Side-chain swaps in a nanobody against a putative pre-16S rRNA nuclease

The starting design is a nanobody (VHH) of 116 residues, modelled against a helix and a neighbouring strand of the putative pre-16S rRNA nuclease from Brockia lithotrophica. All structures and outcomes here come from computation, and none has been checked by experiment. Residues are numbered sequentially along each chain, without an antibody numbering scheme.

Target sequence: MGRVLALDVGTRTIGVAVSDPLGITAQGLETIFRRGGNEYARLLELLEKYEVTTVVIGYPRHLDGRPGETARQAEDVARFLAKRTDVEIVFWDERLTTQEALRALREAGASPARKKERKDVLAAQLLLDSYLRRRKGGTP

Starting nanobody: QVQLVESGGGLVQPRGSLRLSCAASGFTDRIISVSWYRQAPGKEREMVSTIWMSNGSTNYSDSVKGRFTISRDNAKNTVYLHMNSLKPEDTAVYYCNADLVNERPWGQGTQVTVSS

Structure prediction before any mutation:
Amino acid sequence: MGRVLALDVGTRTIGVAVSDPLGITAQGLETIFRRGGNEYARLLELLEKYEVTTVVIGYPRHLDGRPGETARQAEDVARFLAKRTDVEIVFWDERLTTQEALRALREAGASPARKKERKDVLAAQLLLDSYLRRRKGGTP
Amino acid sequence: QVQLVESGGGLVQPRGSLRLSCAASGFTDRIISVSWYRQAPGKEREMVSTIWMSNGSTNYSDSVKGRFTISRDNAKNTVYLHMNSLKPEDTAVYYCNADLVNERPWGQGTQVTVSS
Repeated sequence: MGRVLALDVGTRTIGVAVSDPLGITAQGLETIFRRGGNEYARLLELLEKYEVTTVVIGYPRHLDGRPGETARQAEDVARFLAKRTDVEIVFWDERLTTQEALRALREAGASPARKKERKDVLAAQLLLDSYLRRRKGGTP
Repeated sequence: QVQLVESGGGLVQPRGSLRLSCAASGFTDRIISVSWYRQAPGKEREMVSTIWMSNGSTNYSDSVKGRFTISRDNAKNTVYLHMNSLKPEDTAVYYCNADLVNERPWGQGTQVTVSS
């Protein structure tokens, strides 16, 4: 059984989380920086390393359903993966996970620089956890 | 929500053509992309072609490049798969699928049979 990889795609970074092989728990993995590096090559490496079969991509939208500011960034990543791999791609609502991540980091007293780095990974982890719970019929 | 209905399948001779239709209804302005998949007997379902609503980008599997064209009629909320130069290997049930946030509805499928 393949793992699930979750991506919190921003303009400058991609937060990454991965599931266990049974798809039960979510673990934050890393932040990929989109400047100076080859973020797409890193994504392909991660998909191979973890034998990923499903990629969950956070999709920002407003309450009225309009695409959020970074929706195009999420779609660009999805189009790349769809052209290069056979993974299943799922778009998932990320509207609340970024705010939850920032709140948790404020409560932990993280510095501004650490908040940004940890926020992306934590947001991806929360996104993945949300997807895994809903896939199993949801647990309150 | 979004409902998809395929049509246009049938029996066709090799090197023939067919046009499949995927009519969408419901909250169709929330669709991110539409894909055609196919499943031949005893095989896993495979992607055939995708069209992205935001910019009209398309992609095709290697097995159909140059023979199939995916397109959209925005006024009719319909996505088409125009299949040319059909081969017996193209015989399958063809499904359309829409990607939305939190859901990926599927059509019921339409049979395409290419006989020699």

In the binder's CDR1, I32 rests against target Y59, E75 and F91, while R30 lies by target G65 and near the similarly charged R61. CDR2 faces the helix: binder W52 covers target A78 and R79 and reaches F91, S54 hydrogen-bonds to target E75, and N59 touches target K83. CDR3 follows the strand, where binder D99, V101, N102 and R104 meet the target stretch from E88 to D93. Every swap is in the binder, and each mutant is made from and compared with the parent, the best design so far.

Mutant 1. Binder I32 sits against target Y59, E75 and F91. What follows from swapping I to G at position 32? Result: The mutant scores below the parent, and the model cannot place it reliably on the target. Glycine has no side chain, so the swap probably removes a hydrophobic contact with two aromatic rings and may also loosen CDR1.

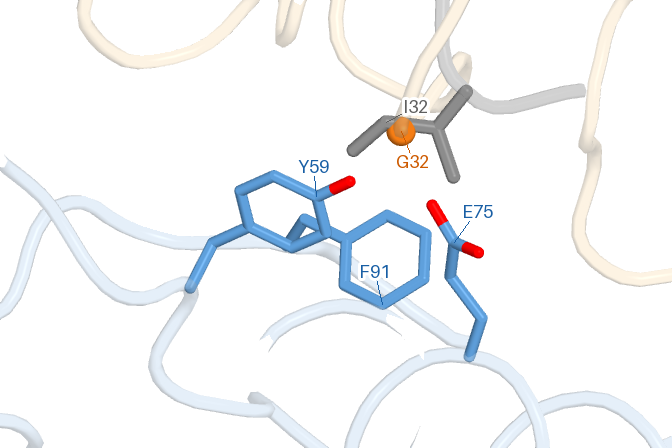
I to G at position 32 beside target Y59, E75 and F91, with the old side chain in gray, the new one in orange and target residues in blue. Throughout, dashed lines are the polar contacts of just the one model drawn; the text goes by what most predictions agree on, which may be fewer bonds.

Mutant 2. Binder L100, in CDR3, only grazes target F91. How does L to W at position 100 fare? Result: The swap is predicted to be damaging, and no dependable binding pose emerges. Leucine's faint contact does little to explain this, though the bulky indole may disturb the shape of the loop.

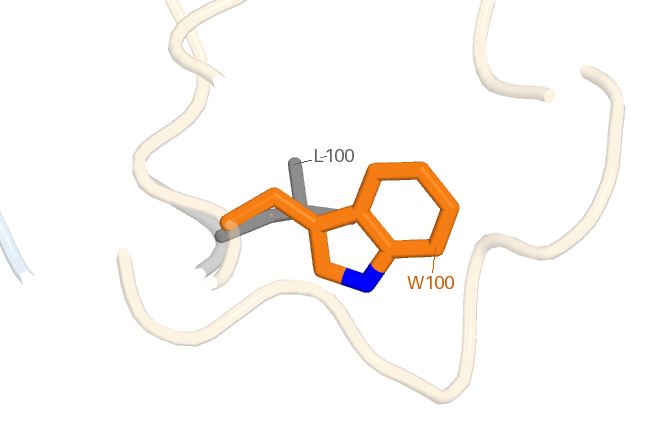
L to W at position 100, with no target residue near enough to be drawn.

Mutant 3. Binder N102 forms a backbone-to-backbone hydrogen bond with target F91, lies against W92 and hydrogen-bonds to the backbone of D93. Binder R104 touches target V90 and E88, forming a salt bridge with the latter. What happens with N to Q at position 102 together with R to N at position 104? Result: The pair scores below the parent, with the nanobody's placement uncertain. Glutamine may be too long for the same hydrogen-bond geometry, and asparagine lacks arginine's charge, but their effects cannot be separated here.

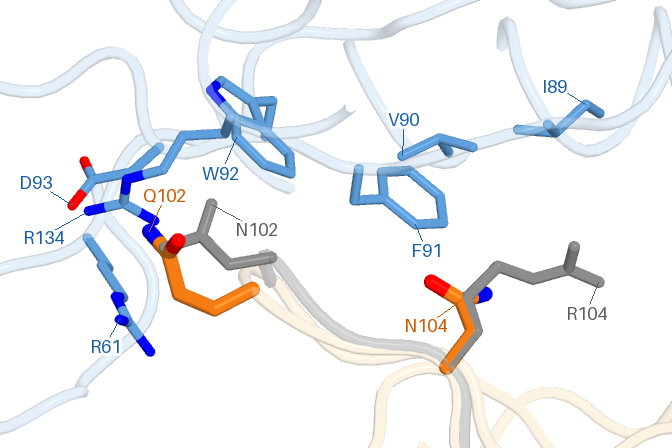
N to Q at position 102 and R to N at position 104, overlaid on the parent's pose near target R61, I89 to D93 and R134.

Mutant 4. Binder N102 again starts out against target F91, W92 and D93. What does N to W at position 102 do alone? Result: It is predicted to be damaging, and the pose is unresolved. A small amide plausibly fits this close approach between the two backbones better than a large ring does.

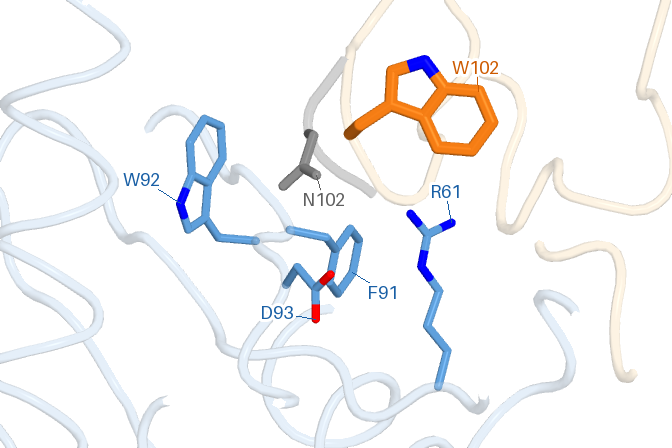
N to W at position 102, overlaid on the parent's pose near target R61, F91, W92 and D93.

Mutant 5. Binder W52 covers target A78, R79 and F91. How does Y compare in a swap of W to Y at position 52? Result: The mutant scores below the parent and yields no trustworthy complex. Tyrosine remains aromatic, but it may push a hydroxyl into a largely nonpolar spot without a hydrogen-bond partner.

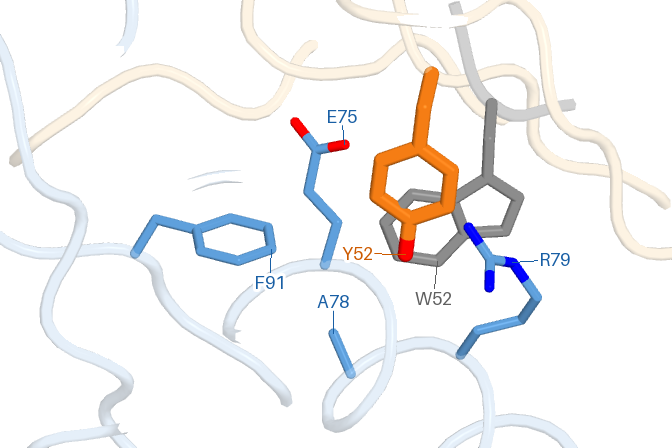
W to Y at position 52 beside target E75, A78, R79 and F91.

Mutant 6. In CDR2, binder N55 brushes target R79 and binder N59 touches target K83. What comes of N to D at position 55 with N to I at position 59? Result: This mutant scores far above the parent and replaces it, so both swaps carry forward. D55 forms a salt bridge with target R79, and I59 lies against target A82 as well as K83. Charge pairing and a nonpolar contact with alanine and the lysine's carbon chain could both help, and neither swap can take the credit alone.

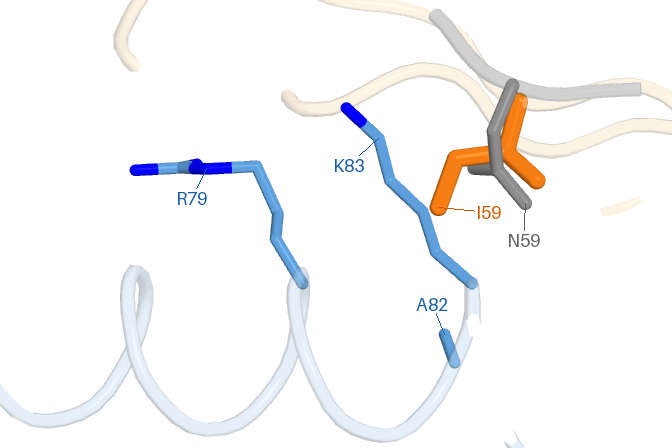
N to I at position 59 beside target R79, A82 and K83.

Mutant 7. In the new parent, binder W52 rests on target R79. What is the effect of W to F at position 52? Result: The swap is predicted to be advantageous and is kept. F52 still contacts R79, while binder S57 gains a hydrogen bond to that arginine, I59 now touches it, and binder R104 gains contact with target E88. The smaller ring may let CDR2 settle closer to the helix. Phenylalanine also lacks tyrosine's hydroxyl, which could explain their different outcomes, although they are tested on different parents.

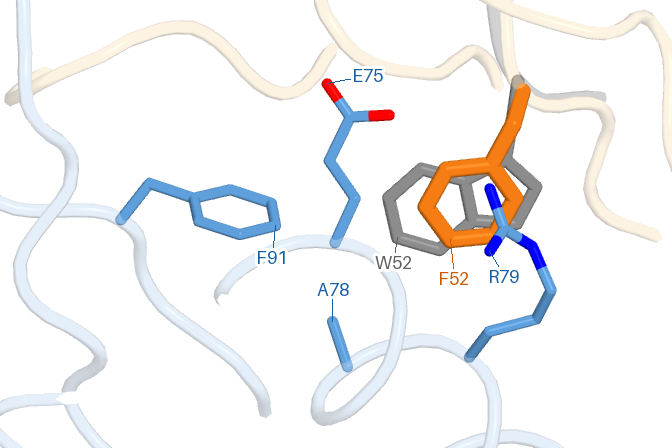
W to F at position 52 beside target E75, A78, R79 and F91.

Mutant 8. Binder N102 retains its hydrogen bonds to the backbone of target F91 and D93 and its contact with W92. How does N to V at position 102 turn out? Result: The mutant falls far below the parent. V102 loses both bonds and only skims target D93, R95 and R134. The interface shifts: binder R30 bonds to target R61, R45 pairs with target E88 and F52 meets target F91, but the S57 bond to target R79, the V101 contact with R61 and the R104 packing against E88 disappear. The gains apparently cannot make up for a loosened hold on the strand.

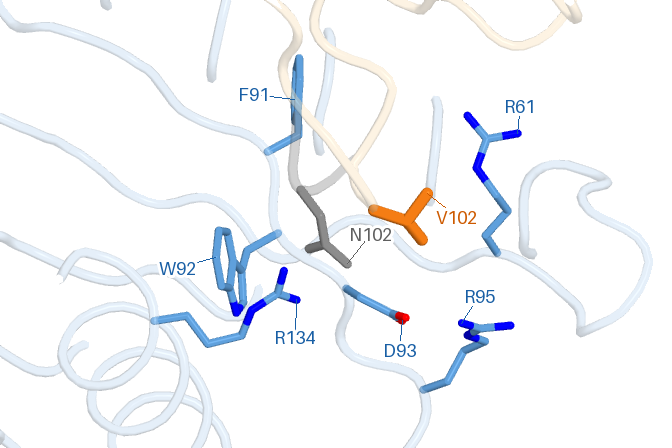
N to V at position 102 near target R61, F91, W92, D93, R95 and R134.

Mutant 9. Binder I32 still meets target Y59, E75 and F91. What about I to N at position 32? Result: The swap is predicted to be severely damaging, leaving no reliable pose. Asparagine is near isoleucine in size, but its polar amide is probably a poor partner for the two rings.

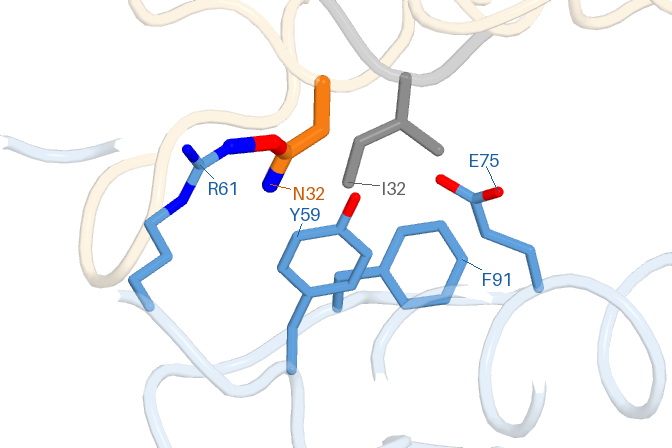
I to N at position 32 near target Y59, R61, E75 and F91.

Mutant 10. Binder L100 has just its glancing contact with target F91. Where does L to F at position 100 land? Result: It scores far below the parent. F100 grazes F91 much as leucine does, so the contacts do not explain the drop.

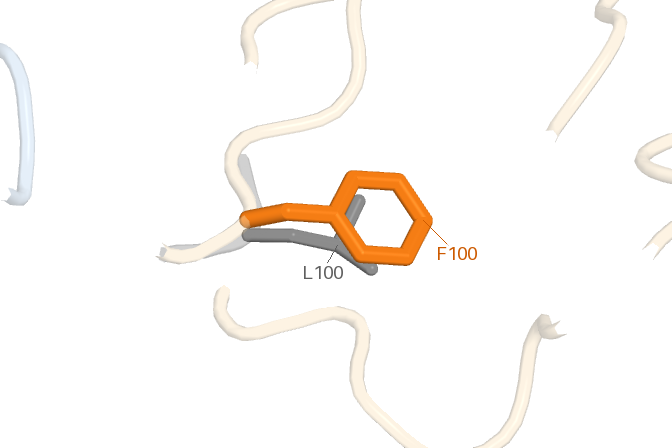
L to F at position 100, with no target residue within drawing range.

Mutant 11. Binder R30 sits near the positive target R61 and, in this parent, hydrogen-bonds to the backbone of target D64. Binder D99 lies against target F91. What do R to Y at position 30 and D to F at position 99 do together? Result: The combination is predicted to be strongly damaging. Y30 touches target P67, F99 contacts target I89 and F91, and binder D29 gains a salt bridge with target R61. However, the D64 bond and the packing of binder R104 against target E88 are lost. The added rings may displace the loops, though neither swap can be blamed individually.

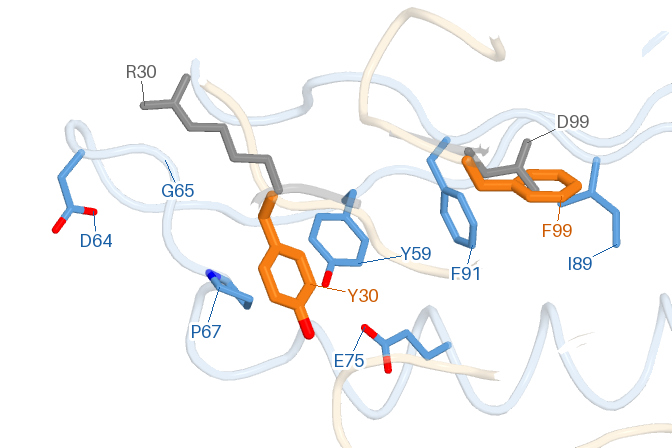
R to Y at position 30 and D to F at position 99 near target Y59, D64, G65, P67, E75, I89 and F91.

Mutant 12. Binder I32 occupies the patch made by target Y59, E75 and F91. How does I to M at position 32 perform? Result: The mutant scores well below the parent, by a large margin, and cannot be placed with any certainty. Methionine is hydrophobic too, so its outcome, taken with those of glycine and asparagine, suggests that isoleucine's compact, branched shape matters as well.

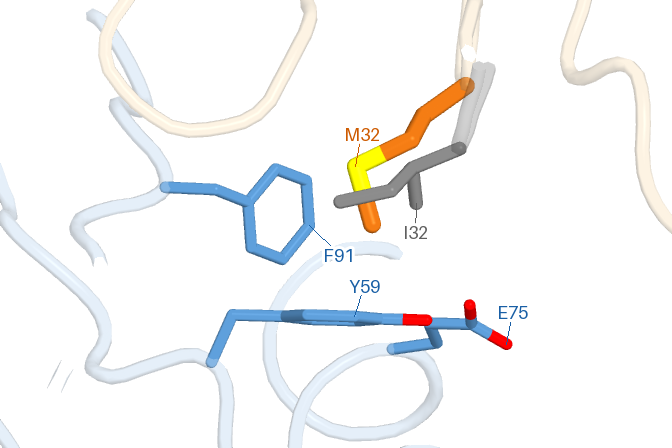
I to M at position 32 beside target Y59, E75 and F91.

Mutant 13. Binder L100 lightly touches target F91. What is the outcome of L to Y at position 100? Result: Heavy damage is predicted, and Y100 makes no consistent contact with the target. All three aromatic replacements lose to leucine, perhaps because it supports the conformation of CDR3, but the target contacts cannot establish that.

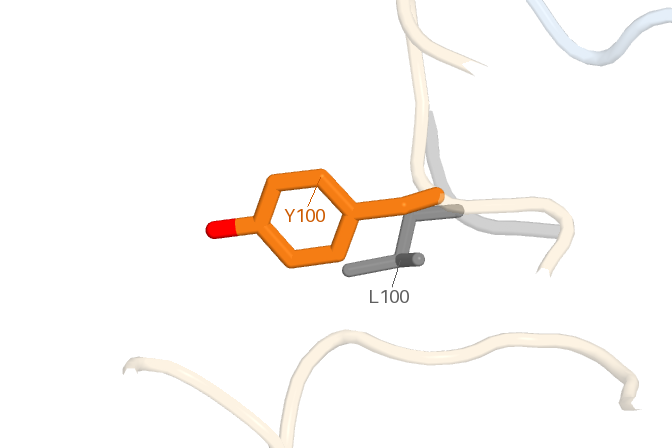
L to Y at position 100, with no target residue close enough to appear.

Mutant 14. Binder N102 engages target F91, W92 and D93, while binder R104 touches target V90 and forms a salt bridge with E88. What follows from N to Y at position 102 plus R to K at position 104? Result: The mutant scores below the parent. Y102 keeps the backbone pairing with F91 and lies against target W92, D93 and R134, but the hydrogen bond to D93 is gone. K104 bonds to the backbone of target I89 and makes no salt bridge with E88, despite its positive charge. Either lost interaction could contribute.

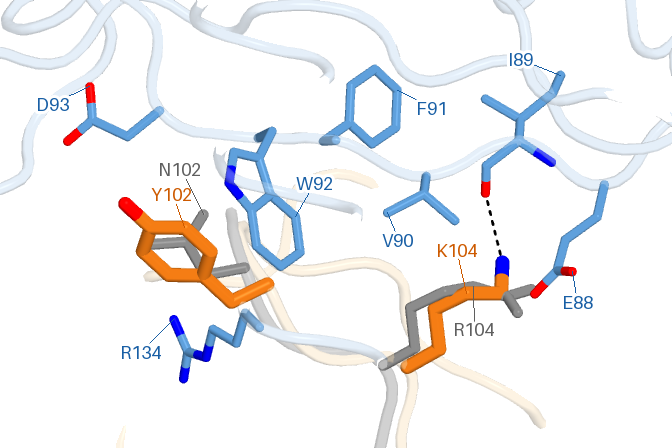
N to Y at position 102 and R to K at position 104 along target E88 to D93, with R134 nearby.

Mutant 15. Binder D55 pairs with target R79, and binder V101 nestles among target Y59, R61, W92 and D93. How do D to F at position 55 and V to P at position 101 fare? Result: They score far below the parent, with no credible pose. Phenylalanine cannot form the salt bridge, and proline may distort the backbone just before N102. Either or both could be responsible.

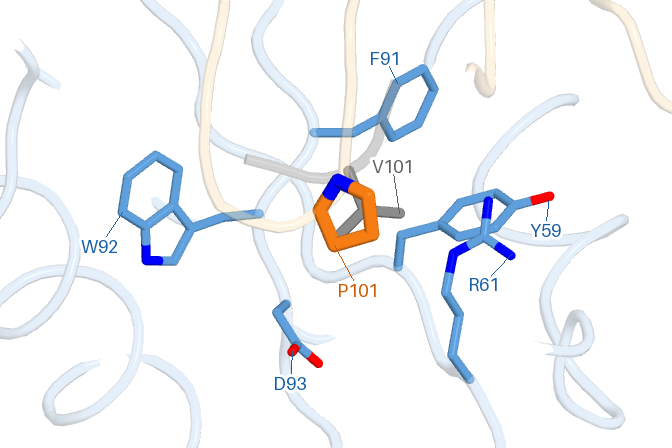
V to P at position 101 near target Y59, R61, F91, W92 and D93.

Mutant 16. Binder D99 rests against target F91. What does D to N at position 99 bring? Result: The mutant scores above the parent and takes its place. N99 keeps the F91 contact and adds a hydrogen bond to the backbone of target I89, while binder S54 gains one to target R79. The amide can donate a hydrogen bond, which a charged aspartate cannot, and it probably costs less to bury beside an aromatic ring.

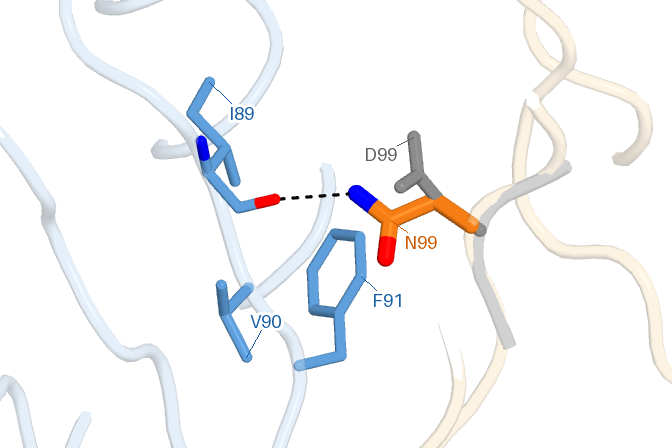
D to N at position 99 beside target I89, V90 and F91.

Mutant 17. Binder R104 now lies against target E88, forms a salt bridge with it and hydrogen-bonds to the backbone of target I89. What happens with R to N at position 104 alone? Result: The swap is predicted to be damaging. N104 manages only a hydrogen bond to E88, which suggests that arginine's charge and reach both count here.

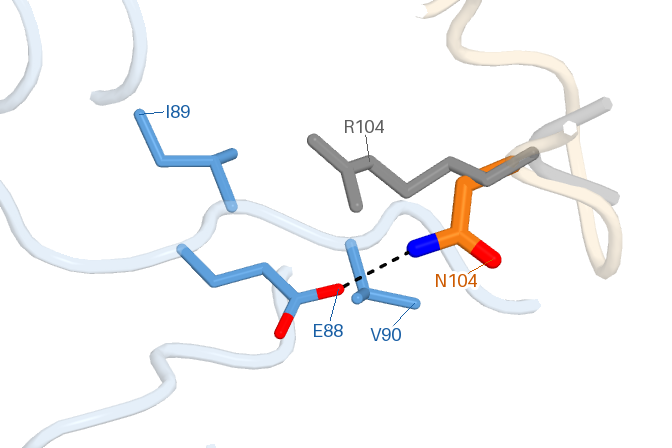
R to N at position 104 beside target E88, I89 and V90.

The best design overall is mutant 16, which scores far above the start and has a confidently predicted interface. It carries W to F at position 52, N to D at position 55, N to I at position 59 and D to N at position 99.

Final nanobody: QVQLVESGGGLVQPRGSLRLSCAASGFTDRIISVSWYRQAPGKEREMVSTIFMSDGSTIYSDSVKGRFTISRDNAKNTVYLHMNSLKPEDTAVYYCNANLVNERPWGQGTQVTVSS

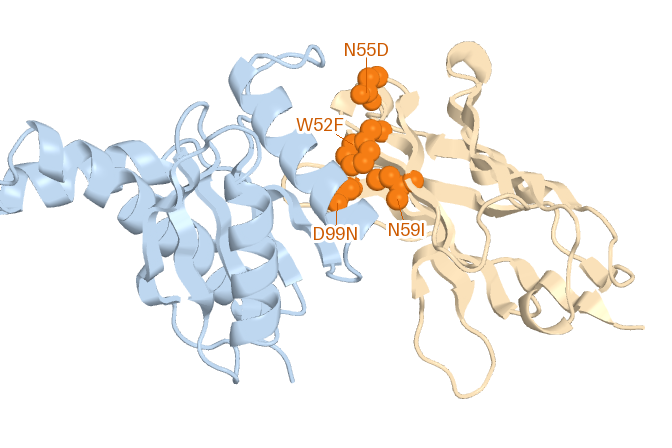
The whole final complex, with the target in pale blue, the binder in pale orange and the side chains that differ from the start as orange spheres.

On the target's helix, the predictions favor a binder that surrounds R79. Binder F52 supplies a plain aromatic ring against A78 and R79, and S54 and S57 supply hydrogen bonds. An acidic D55 and an aliphatic I59, supported only as a pair, add a salt bridge to R79 and cover A82 and K83. Beside the helix, the patch of target Y59, E75 and F91 prefers the branched, hydrophobic binder I32 to glycine, asparagine or methionine.

Along the target's strand, the predictions favor small amides at binder positions 99 and 102, which bond to the exposed backbone, and arginine at 104 to pair with target E88. Binder V101 sits between them against target Y59, W92 and D93, though it is never swapped alone. The choices to avoid are tyrosine at binder position 52, aromatic rings at 100, tryptophan or valine at 102, and asparagine at 104. Extra bulk in CDR3 brings no predicted gain in any mutant tried, even when it adds contacts.